Side-chain swaps in a minibinder against a bacterial four-helix bundle protein

The starting design is a 73-residue minibinder that lays its second and fourth helices against a helical face of the target, a bacterial four-helix bundle protein. Every structure and binding outcome here comes from computation, and none has been measured.

Target sequence: MRNSNGYRNFIAWQKANFLAHFIYNITQKFPKEELFGLTSQMRRCALSVCANIAEGYSRKTSRDKGNFYHIAIGSLTELEFFIDFAFERKYITQSDYVKVLPIHIETAKVLRGLLKAT

Starting design: QDMTWAEIRELAKPAMRQGYEKLVRRILEQYGLANEDGSLPELEAVEALDDEDRAEFLRYMEKAVRAVEAGSQ

Predicted complex (target, then binder):
Amino acid sequence: MRNSNGYRNFIAWQKANFLAHFIYNITQKFPKEELFGLTSQMRRCALSVCANIAEGYSRKTSRDKGNFYHIAIGSLTELEFFIDFAFERKYITQSDYVKVLPIHIETAKVLRGLLKAT
Amino acid sequence: QDMTWAEIRELAKPAMRQGYEKLVRRILEQYGLANEDGSLPELEAVEALDDEDRAEFLRYMEKAVRAVEAGSQ
């Protein structure tokens, strides 16, 4: 891990980034008809968590930082819905679902901790 | 359908025996509920969580144990 990478040093960002890559991998397996539907929406959500943590890092005041971290939390919650929905549709295997759940909860806990420290 | 901790715990027991102990314990650890002896927390420990943590814990654990149950069918 490089010490000069700003937001990349945040544990919350690292967990969100890992989650986003996991989402990209599992959505690769989705039916082609979802390419511009659920696949696209889930990927956008996952990247939004990472992007908003990075944006909050760059802001000057705790209030501005907190606003972006709240948006990240909202995107993470939206992603939870999409993961559950995709699992109900059988687009996500049971094996992948039980792997993504702890990744998601760990990201949520660390992100809420970042907000609290801000 | 929201499940109580008692109901969730009864699904977590077979899930742990079926090879999902790591999943269950990872969730418990996030909320400080992982007992040293590997036993599942009693109702009192879950009730001691603040409201937000308790709701979140129950939601995630229910999802996990239901997913394991569905995969065994």

From the binder's helix 2, Leu23, Arg26, Gln30 and Tyr31 lie along the target between Val98 and Lys109. On helix 4, Asp53 and Glu56 pair with the target's basic patch at Lys109 and Arg112, while Arg59 and Lys63 pair with its acidic patch at Glu80 and Asp84. The binder's Tyr60 meets target His104 and Ile105, and its Ala67 rests on target Phe87 and Tyr97. Throughout, residues numbered 80 or higher are the target's, and the rest are the binder's. Each round alters the working design, meaning the best design so far.

Round 1. Problem: Lys63 on helix 4 forms salt bridges with Glu80 and Asp84 and leans on Leu101. Does Lys63Arg leave predicted affinity intact? Solution: No, predicted affinity drops, and lysine stays. Arginine keeps the salt bridges, and Tyr20 reaches Gln94, but Tyr60 loses its hydrogen bond to His104. The bulkier charged tip may disturb the neighbouring fit.

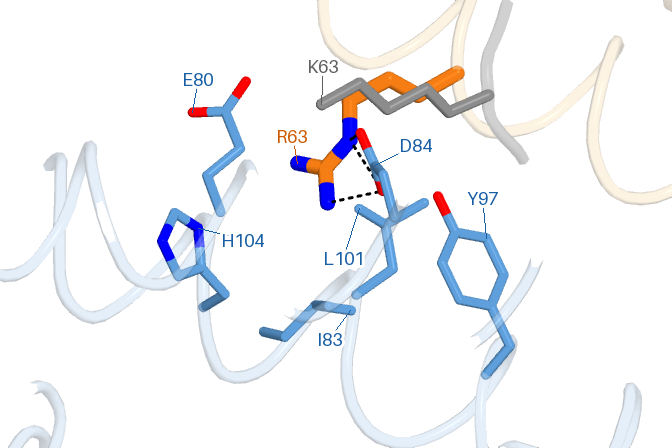
Lys63Arg near Glu80, Asp84 and Leu101, with the old side chain gray, the new one orange and target residues blue. The close-ups each come from a single predicted structure, whose polar contacts are dashed; the text counts only contacts that most of the models share.

Round 2. Problem: Ala64 on helix 4 only grazes Leu101. Say whether Ala64Leu hurts or helps predicted binding. Solution: It helps, and the swap joins the working design. Leucine settles against Leu101, probably filling hydrophobic space that a methyl group leaves open. Elsewhere, Leu23 gains contact with Lys99, Ile27 with Pro102, and Glu56 with Ile105.

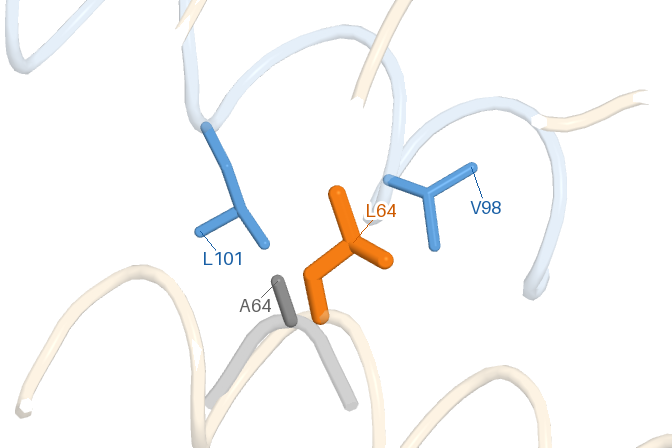
Ala64Leu beside target Val98 and Leu101.

Round 3. Problem: Arg59 on helix 4 forms a salt bridge with Glu80. Suppose Arg59Tyr is swapped in. Would that be an upgrade for predicted binding? Solution: No, a large downgrade, so arginine remains. Tyrosine hydrogen-bonds to Glu80, but a neutral hydroxyl is probably a poor substitute for a positive charge. Neighbouring Tyr60 also moves its hydrogen bond from His104 to Glu80 and loses touch with Leu101.

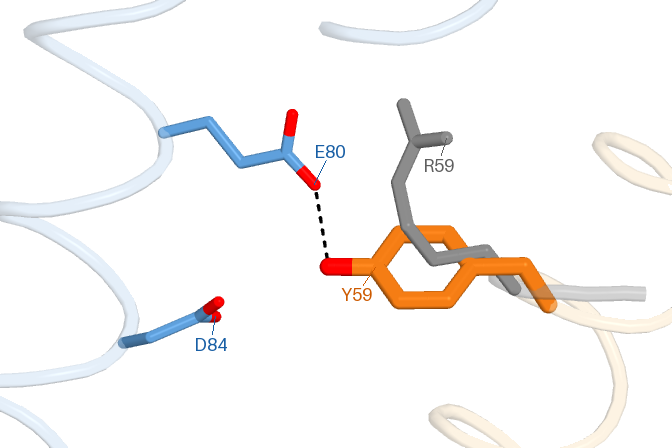
Arg59Tyr with target Glu80 and Asp84.

Round 4. Problem: Lys63 pairs with Glu80 and Asp84 while lying against Tyr97 and Leu101. Would Lys63Ser help or hurt the modelled interaction? Solution: It hurts badly and is discarded. The binder can no longer be placed reliably, so there are no new contacts to read. Serine presumably lacks both the reach and the charge that the acidic patch calls for.

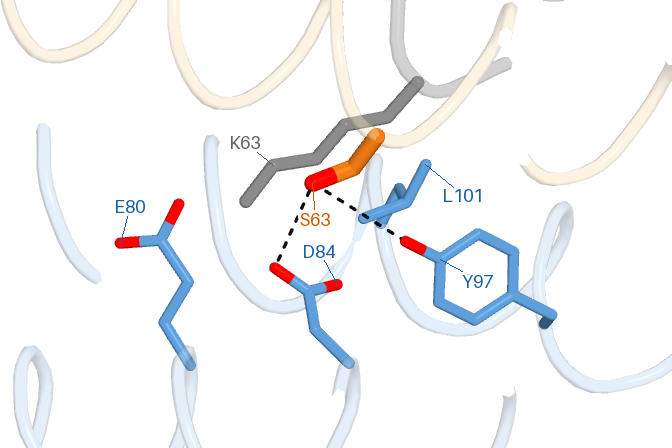
Lys63Ser with target Glu80, Asp84, Tyr97 and Leu101.

Round 5. Problem: Lys63 still bridges Glu80 and Asp84. Is predicted binding preserved, improved or reduced following Lys63Asn? Solution: Greatly reduced, and lysine is retained. The arrangement of the complex is again uncertain. Asparagine can donate hydrogen bonds, but a short neutral amide apparently cannot replace a long, positively charged side chain.

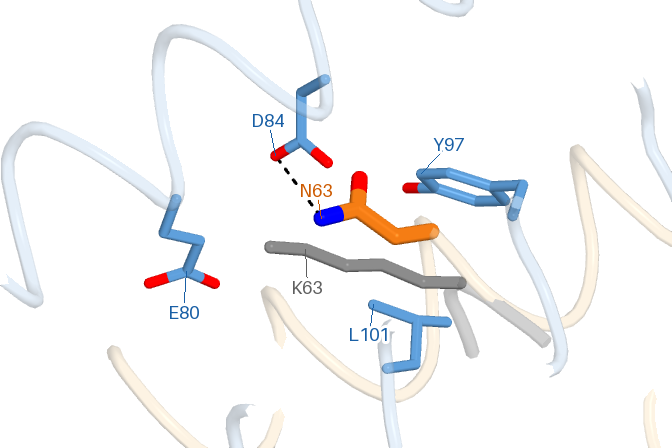
Lys63Asn with target Glu80, Asp84, Tyr97 and Leu101.

Round 6. Problem: Glu56 on helix 4 touches Ile105 and forms a salt bridge with Arg112. Does Glu56Arg leave computed affinity intact? Solution: No, it drops steeply, and the swap is rejected. The new arginine lies against Arg112, likely turning attraction into repulsion. Packing also lapses between Tyr60 and His104 and between Leu64 and Leu101, although Ile27 and Gln30 reach Ile105.

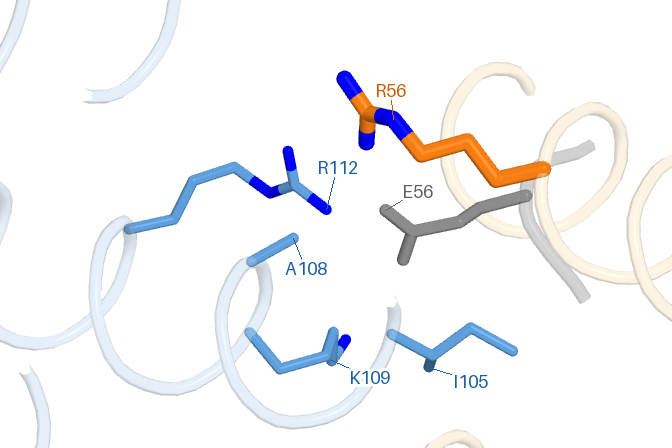
Glu56Arg near target Ile105, Lys109 and Arg112.

Round 7. Problem: Tyr60 on helix 4 sits on Leu101, His104 and Ile105, with a hydrogen bond to the histidine. Say whether Tyr60Phe hurts or helps predicted binding. Solution: It helps, and Phe60 is carried forward. The ring keeps those packing partners and adds Glu80. Ile27 and Gln30 now meet Ile105 as Glu56 leaves it, and Glu52 rests against Arg112. The site seems to value the ring, while the hydroxyl may cost more to bury than its hydrogen bond repays.

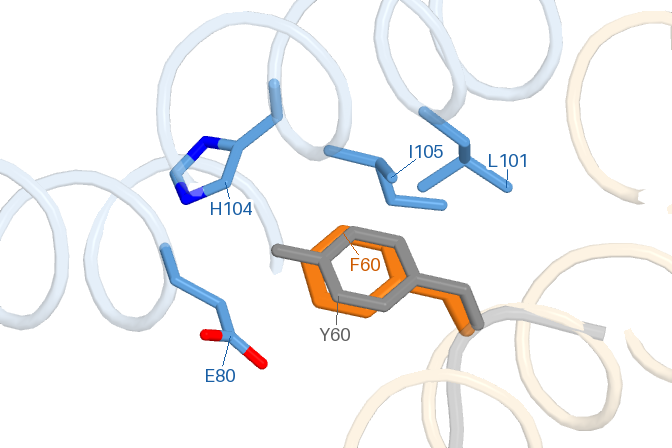
Tyr60Phe among target Glu80, Leu101, His104 and Ile105.

Round 8. Problem: Glu52 on helix 4 lies against Arg112 and forms a salt bridge with it. Suppose Glu52Trp goes in. Would that upgrade predicted binding? Solution: No, it is more of a wash, and glutamate stays. Tryptophan keeps the contact without the charge pairing. Either the ring compensates or this salt bridge contributes little.

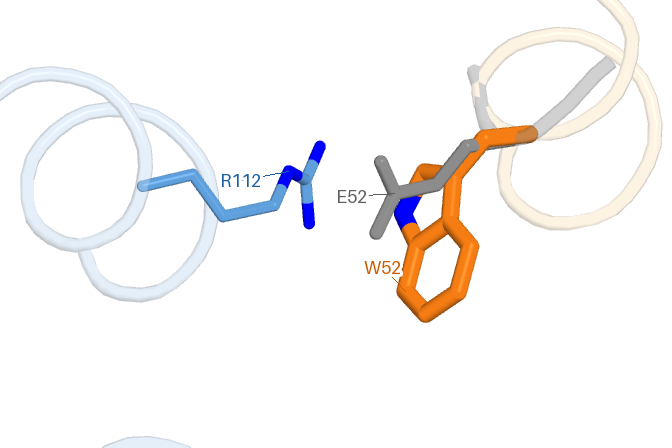
Glu52Trp beside target Arg112.

Round 9. Problem: Phe60 nestles among Glu80, Leu101, His104 and Ile105. Would Phe60Lys help or hurt the modelled interaction? Solution: It hurts greatly, so phenylalanine remains. Lysine forms a salt bridge with Glu80, hydrogen-bonds to His104 and still touches Leu101 and Ile105, while Lys63 loses its packing against Glu80. These contacts alone hardly explain the loss. A plausible cause is the cost of putting a charge where a ring covered a largely nonpolar surface.

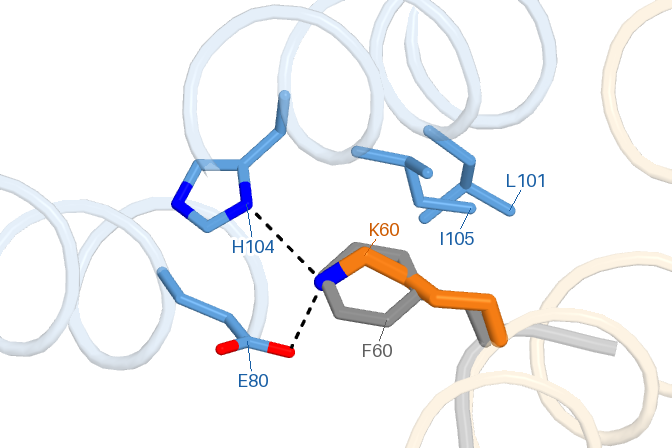
Phe60Lys among target Glu80, Leu101, His104 and Ile105.

Round 10. Problem: With Phe60 and Leu64 now nearby, Lys63 bridges Glu80 and Asp84 and contacts Tyr97 and Leu101. Is predicted binding preserved, improved or reduced following Lys63Arg in this setting? Solution: Sharply reduced, and the swap is dropped. No dependable binding geometry emerges. Since arginine is also positive, the site probably depends on lysine's slimmer shape as well as its charge.

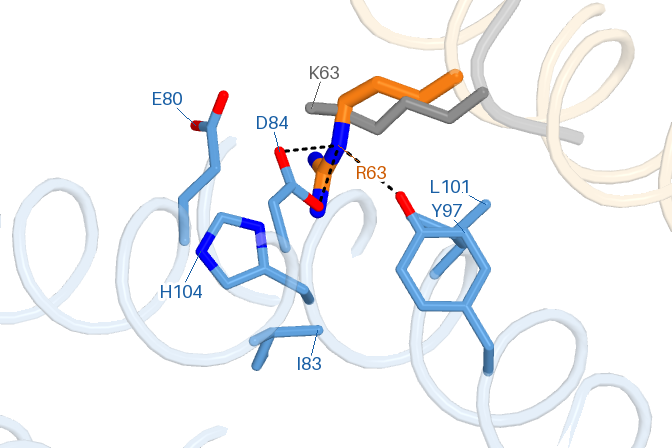
Lys63Arg near target Glu80, Asp84, Tyr97 and Leu101.

Round 11. Problem: Leu64 presses against Leu101. Does Leu64Val leave predicted affinity intact? Solution: No, it falls a long way, and leucine is kept. Valine scarcely reaches Leu101, although Leu23 gains contact with Pro102. Like the original alanine, valine is nonpolar but seems too short, and its branching near the backbone suits a helix less well.

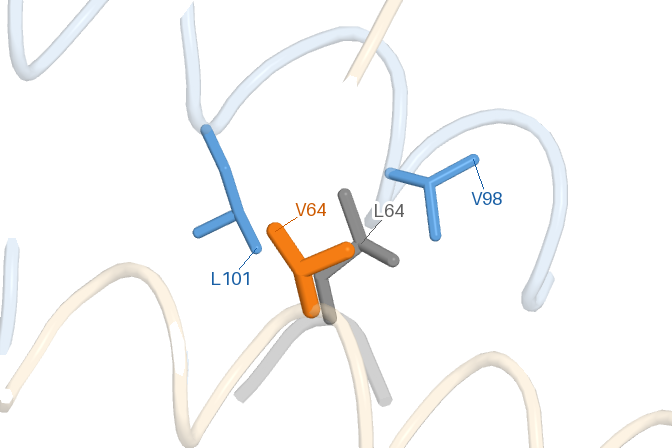
Leu64Val beside target Val98 and Leu101.

Round 12. Problem: Arg59 remains paired with Glu80. Say whether Arg59Ile hurts or helps computed binding. Solution: It hurts severely and is set aside. Isoleucine only brushes Glu80, and packing is lost between Lys63 and Glu80 and between Gln30 and Ile105. Together with the tyrosine result, this suggests that position 59 needs a positive charge within reach of Glu80.

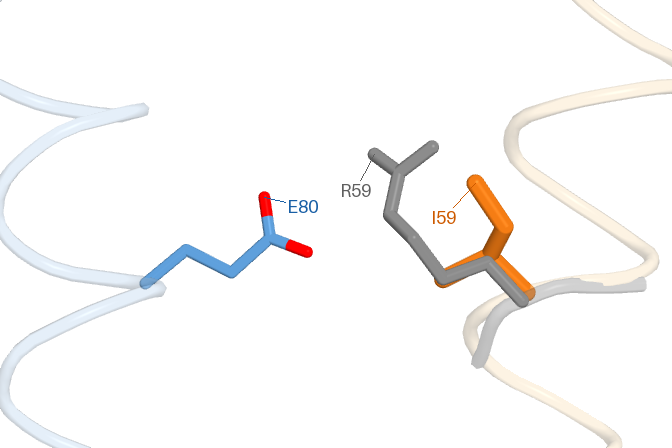
Arg59Ile beside target Glu80.

Round 13. Problem: Leu23 on helix 2 rests on Val98 and Lys99. Suppose Leu23Tyr is swapped in. Would that be an upgrade for predicted binding? Solution: No, it comes out about even, and the working design is unchanged. Tyrosine keeps those partners and adds Pro102, while Leu64 reaches Val98. The added contacts bring no clear benefit, so covering more surface here may not be enough.

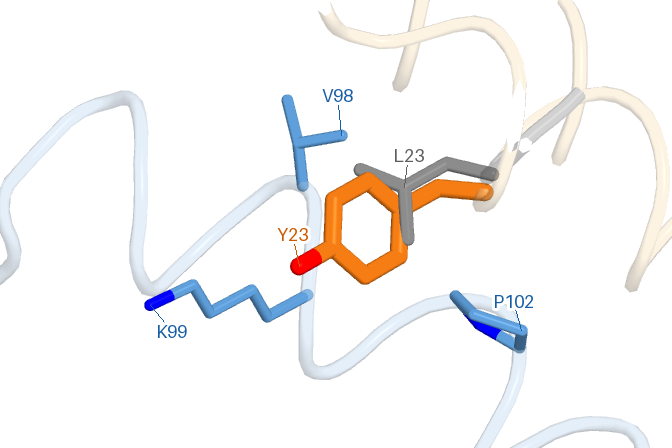
Leu23Tyr with target Val98, Lys99 and Pro102.

Round 14. Problem: The Phe60 ring spans Glu80, Leu101, His104 and Ile105. Would Phe60Leu help or hurt the modelled interaction? Solution: It hurts a great deal, and the ring stays. Leucine touches Leu101, Pro102 and Ile105 but misses Glu80 and His104. On helix 2, Arg26 loses Pro102, and Ile27 and Gln30 lose Ile105. The site appears to need a broad, flat side chain as well as a hydrophobic one.

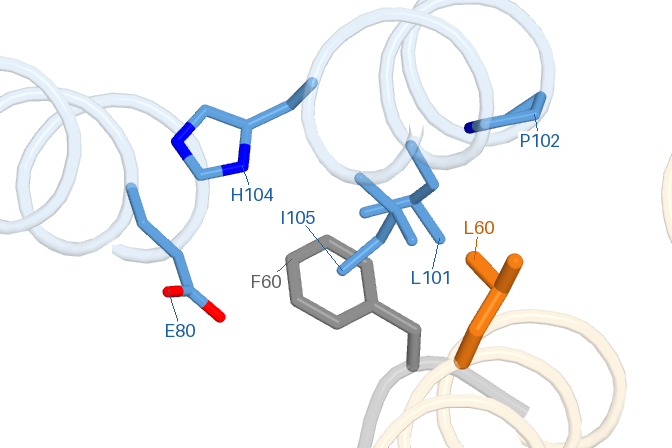
Phe60Leu among target Glu80, Leu101, Pro102, His104 and Ile105.

Round 15. Problem: Leu23 still contacts Val98 and Lys99. Is predicted binding preserved, improved or reduced following Leu23Glu? Solution: Improved, and Glu23 enters the working design. Glutamate lies along Val98, Lys99 and Pro102, while Tyr20 gains Gln94 and Ser95, and Leu64 gains Val98. Tyrosine at 23 reaches the same target residues without benefit, so the gain may come from Tyr20's added packing or from attraction to the positive Lys99, although no salt bridge appears.

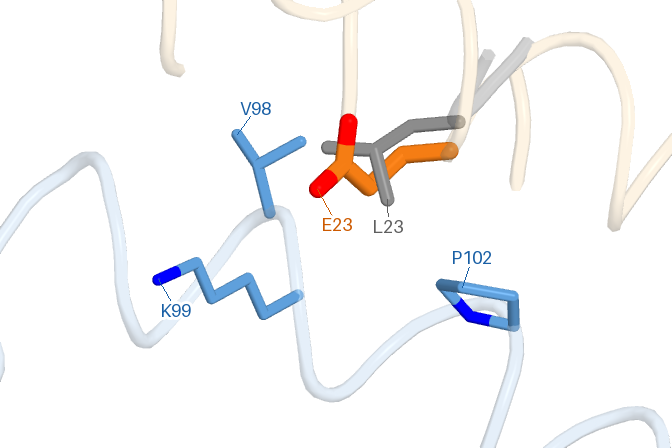
Leu23Glu with target Val98, Lys99 and Pro102.

Round 16. Problem: Lys63 runs past Tyr97 and Leu101 to pair with Glu80 and Asp84. Does Lys63Tyr leave predicted affinity intact? Solution: No, it drops heavily, and lysine keeps its place. Tyrosine retains only the Leu101 contact, and Tyr20 loses its packing against Gln94. The missing salt bridges are the likely cause, perhaps compounded by a ring that fits poorly where a slender chain lay.

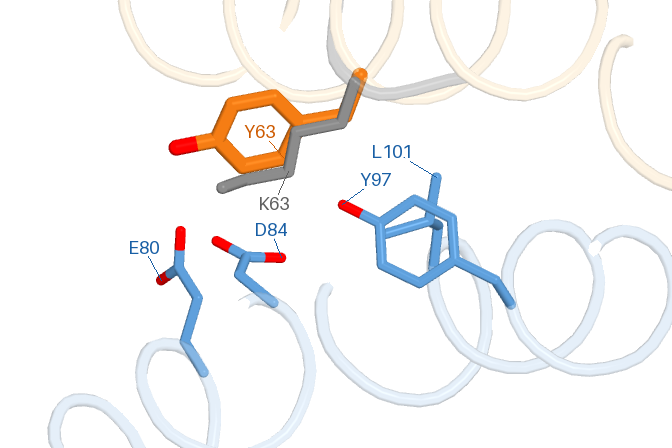
Lys63Tyr with target Glu80, Asp84, Tyr97 and Leu101.

Round 17. Problem: In the current working design, Glu52 makes only glancing contact with Arg112. Say whether Glu52Ser hurts or helps predicted binding. Solution: Neither, so the swap is not adopted. Serine finds no lasting partner on the target. Asp53 loses its salt bridge to Arg112, while Gln30 gains packing against Lys109. With both tryptophan and serine tolerated, position 52 looks peripheral.

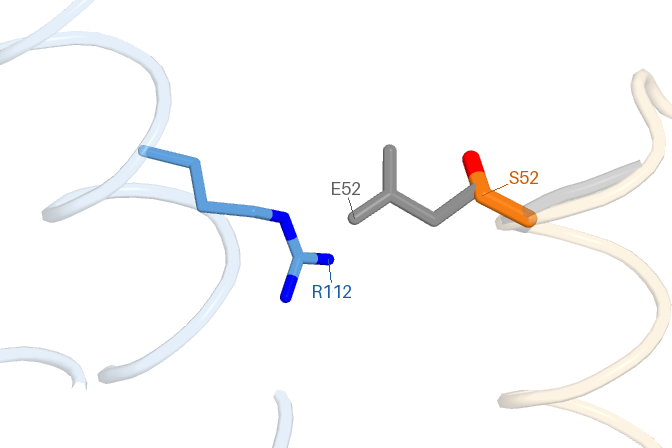
Glu52Ser beside target Arg112.

The best design overall carries Leu23Glu, Tyr60Phe and Ala64Leu. It is predicted to bind far better than the starting design, and its interface is modelled with confidence.

Final design: QDMTWAEIRELAKPAMRQGYEKEVRRILEQYGLANEDGSLPELEAVEALDDEDRAEFLRFMEKLVRAVEAGSQ

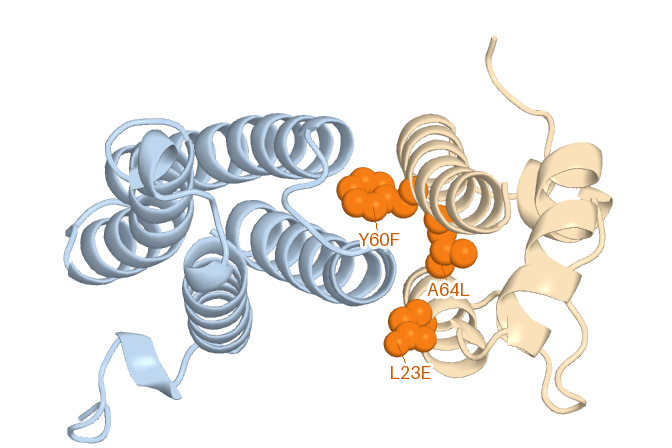
The final complex, with the target pale blue, the binder pale orange and the side chains from Leu23Glu, Tyr60Phe and Ala64Leu as orange spheres.

Against this target, the predictions favor a well-filled nonpolar centre flanked by matched charges, carried mainly by the binder's helix 4. The centre prefers phenylalanine at 60, covering target Leu101, His104 and Ile105, and leucine at 64, long enough to reach Leu101. The target's acidic patch favors arginine at 59 and specifically lysine at 63. Its basic patch favors glutamate at 56 and also pairs with Asp53. On helix 2, glutamate at 23 is preferred to leucine or tyrosine. Tyr20, Arg26, Ile27, Gln30, Tyr31 and Ala67 complete the modelled interface, though they, like Asp53, are untested, and position 52 tolerates both large and small side chains.

The predictions argue against a hydroxyl, a positive charge or loss of the ring at 60, and against a shorter side chain at 64. They also disfavor a neutral residue at 59, a positive one at 56 facing target Arg112, and replacing Lys63, even with arginine.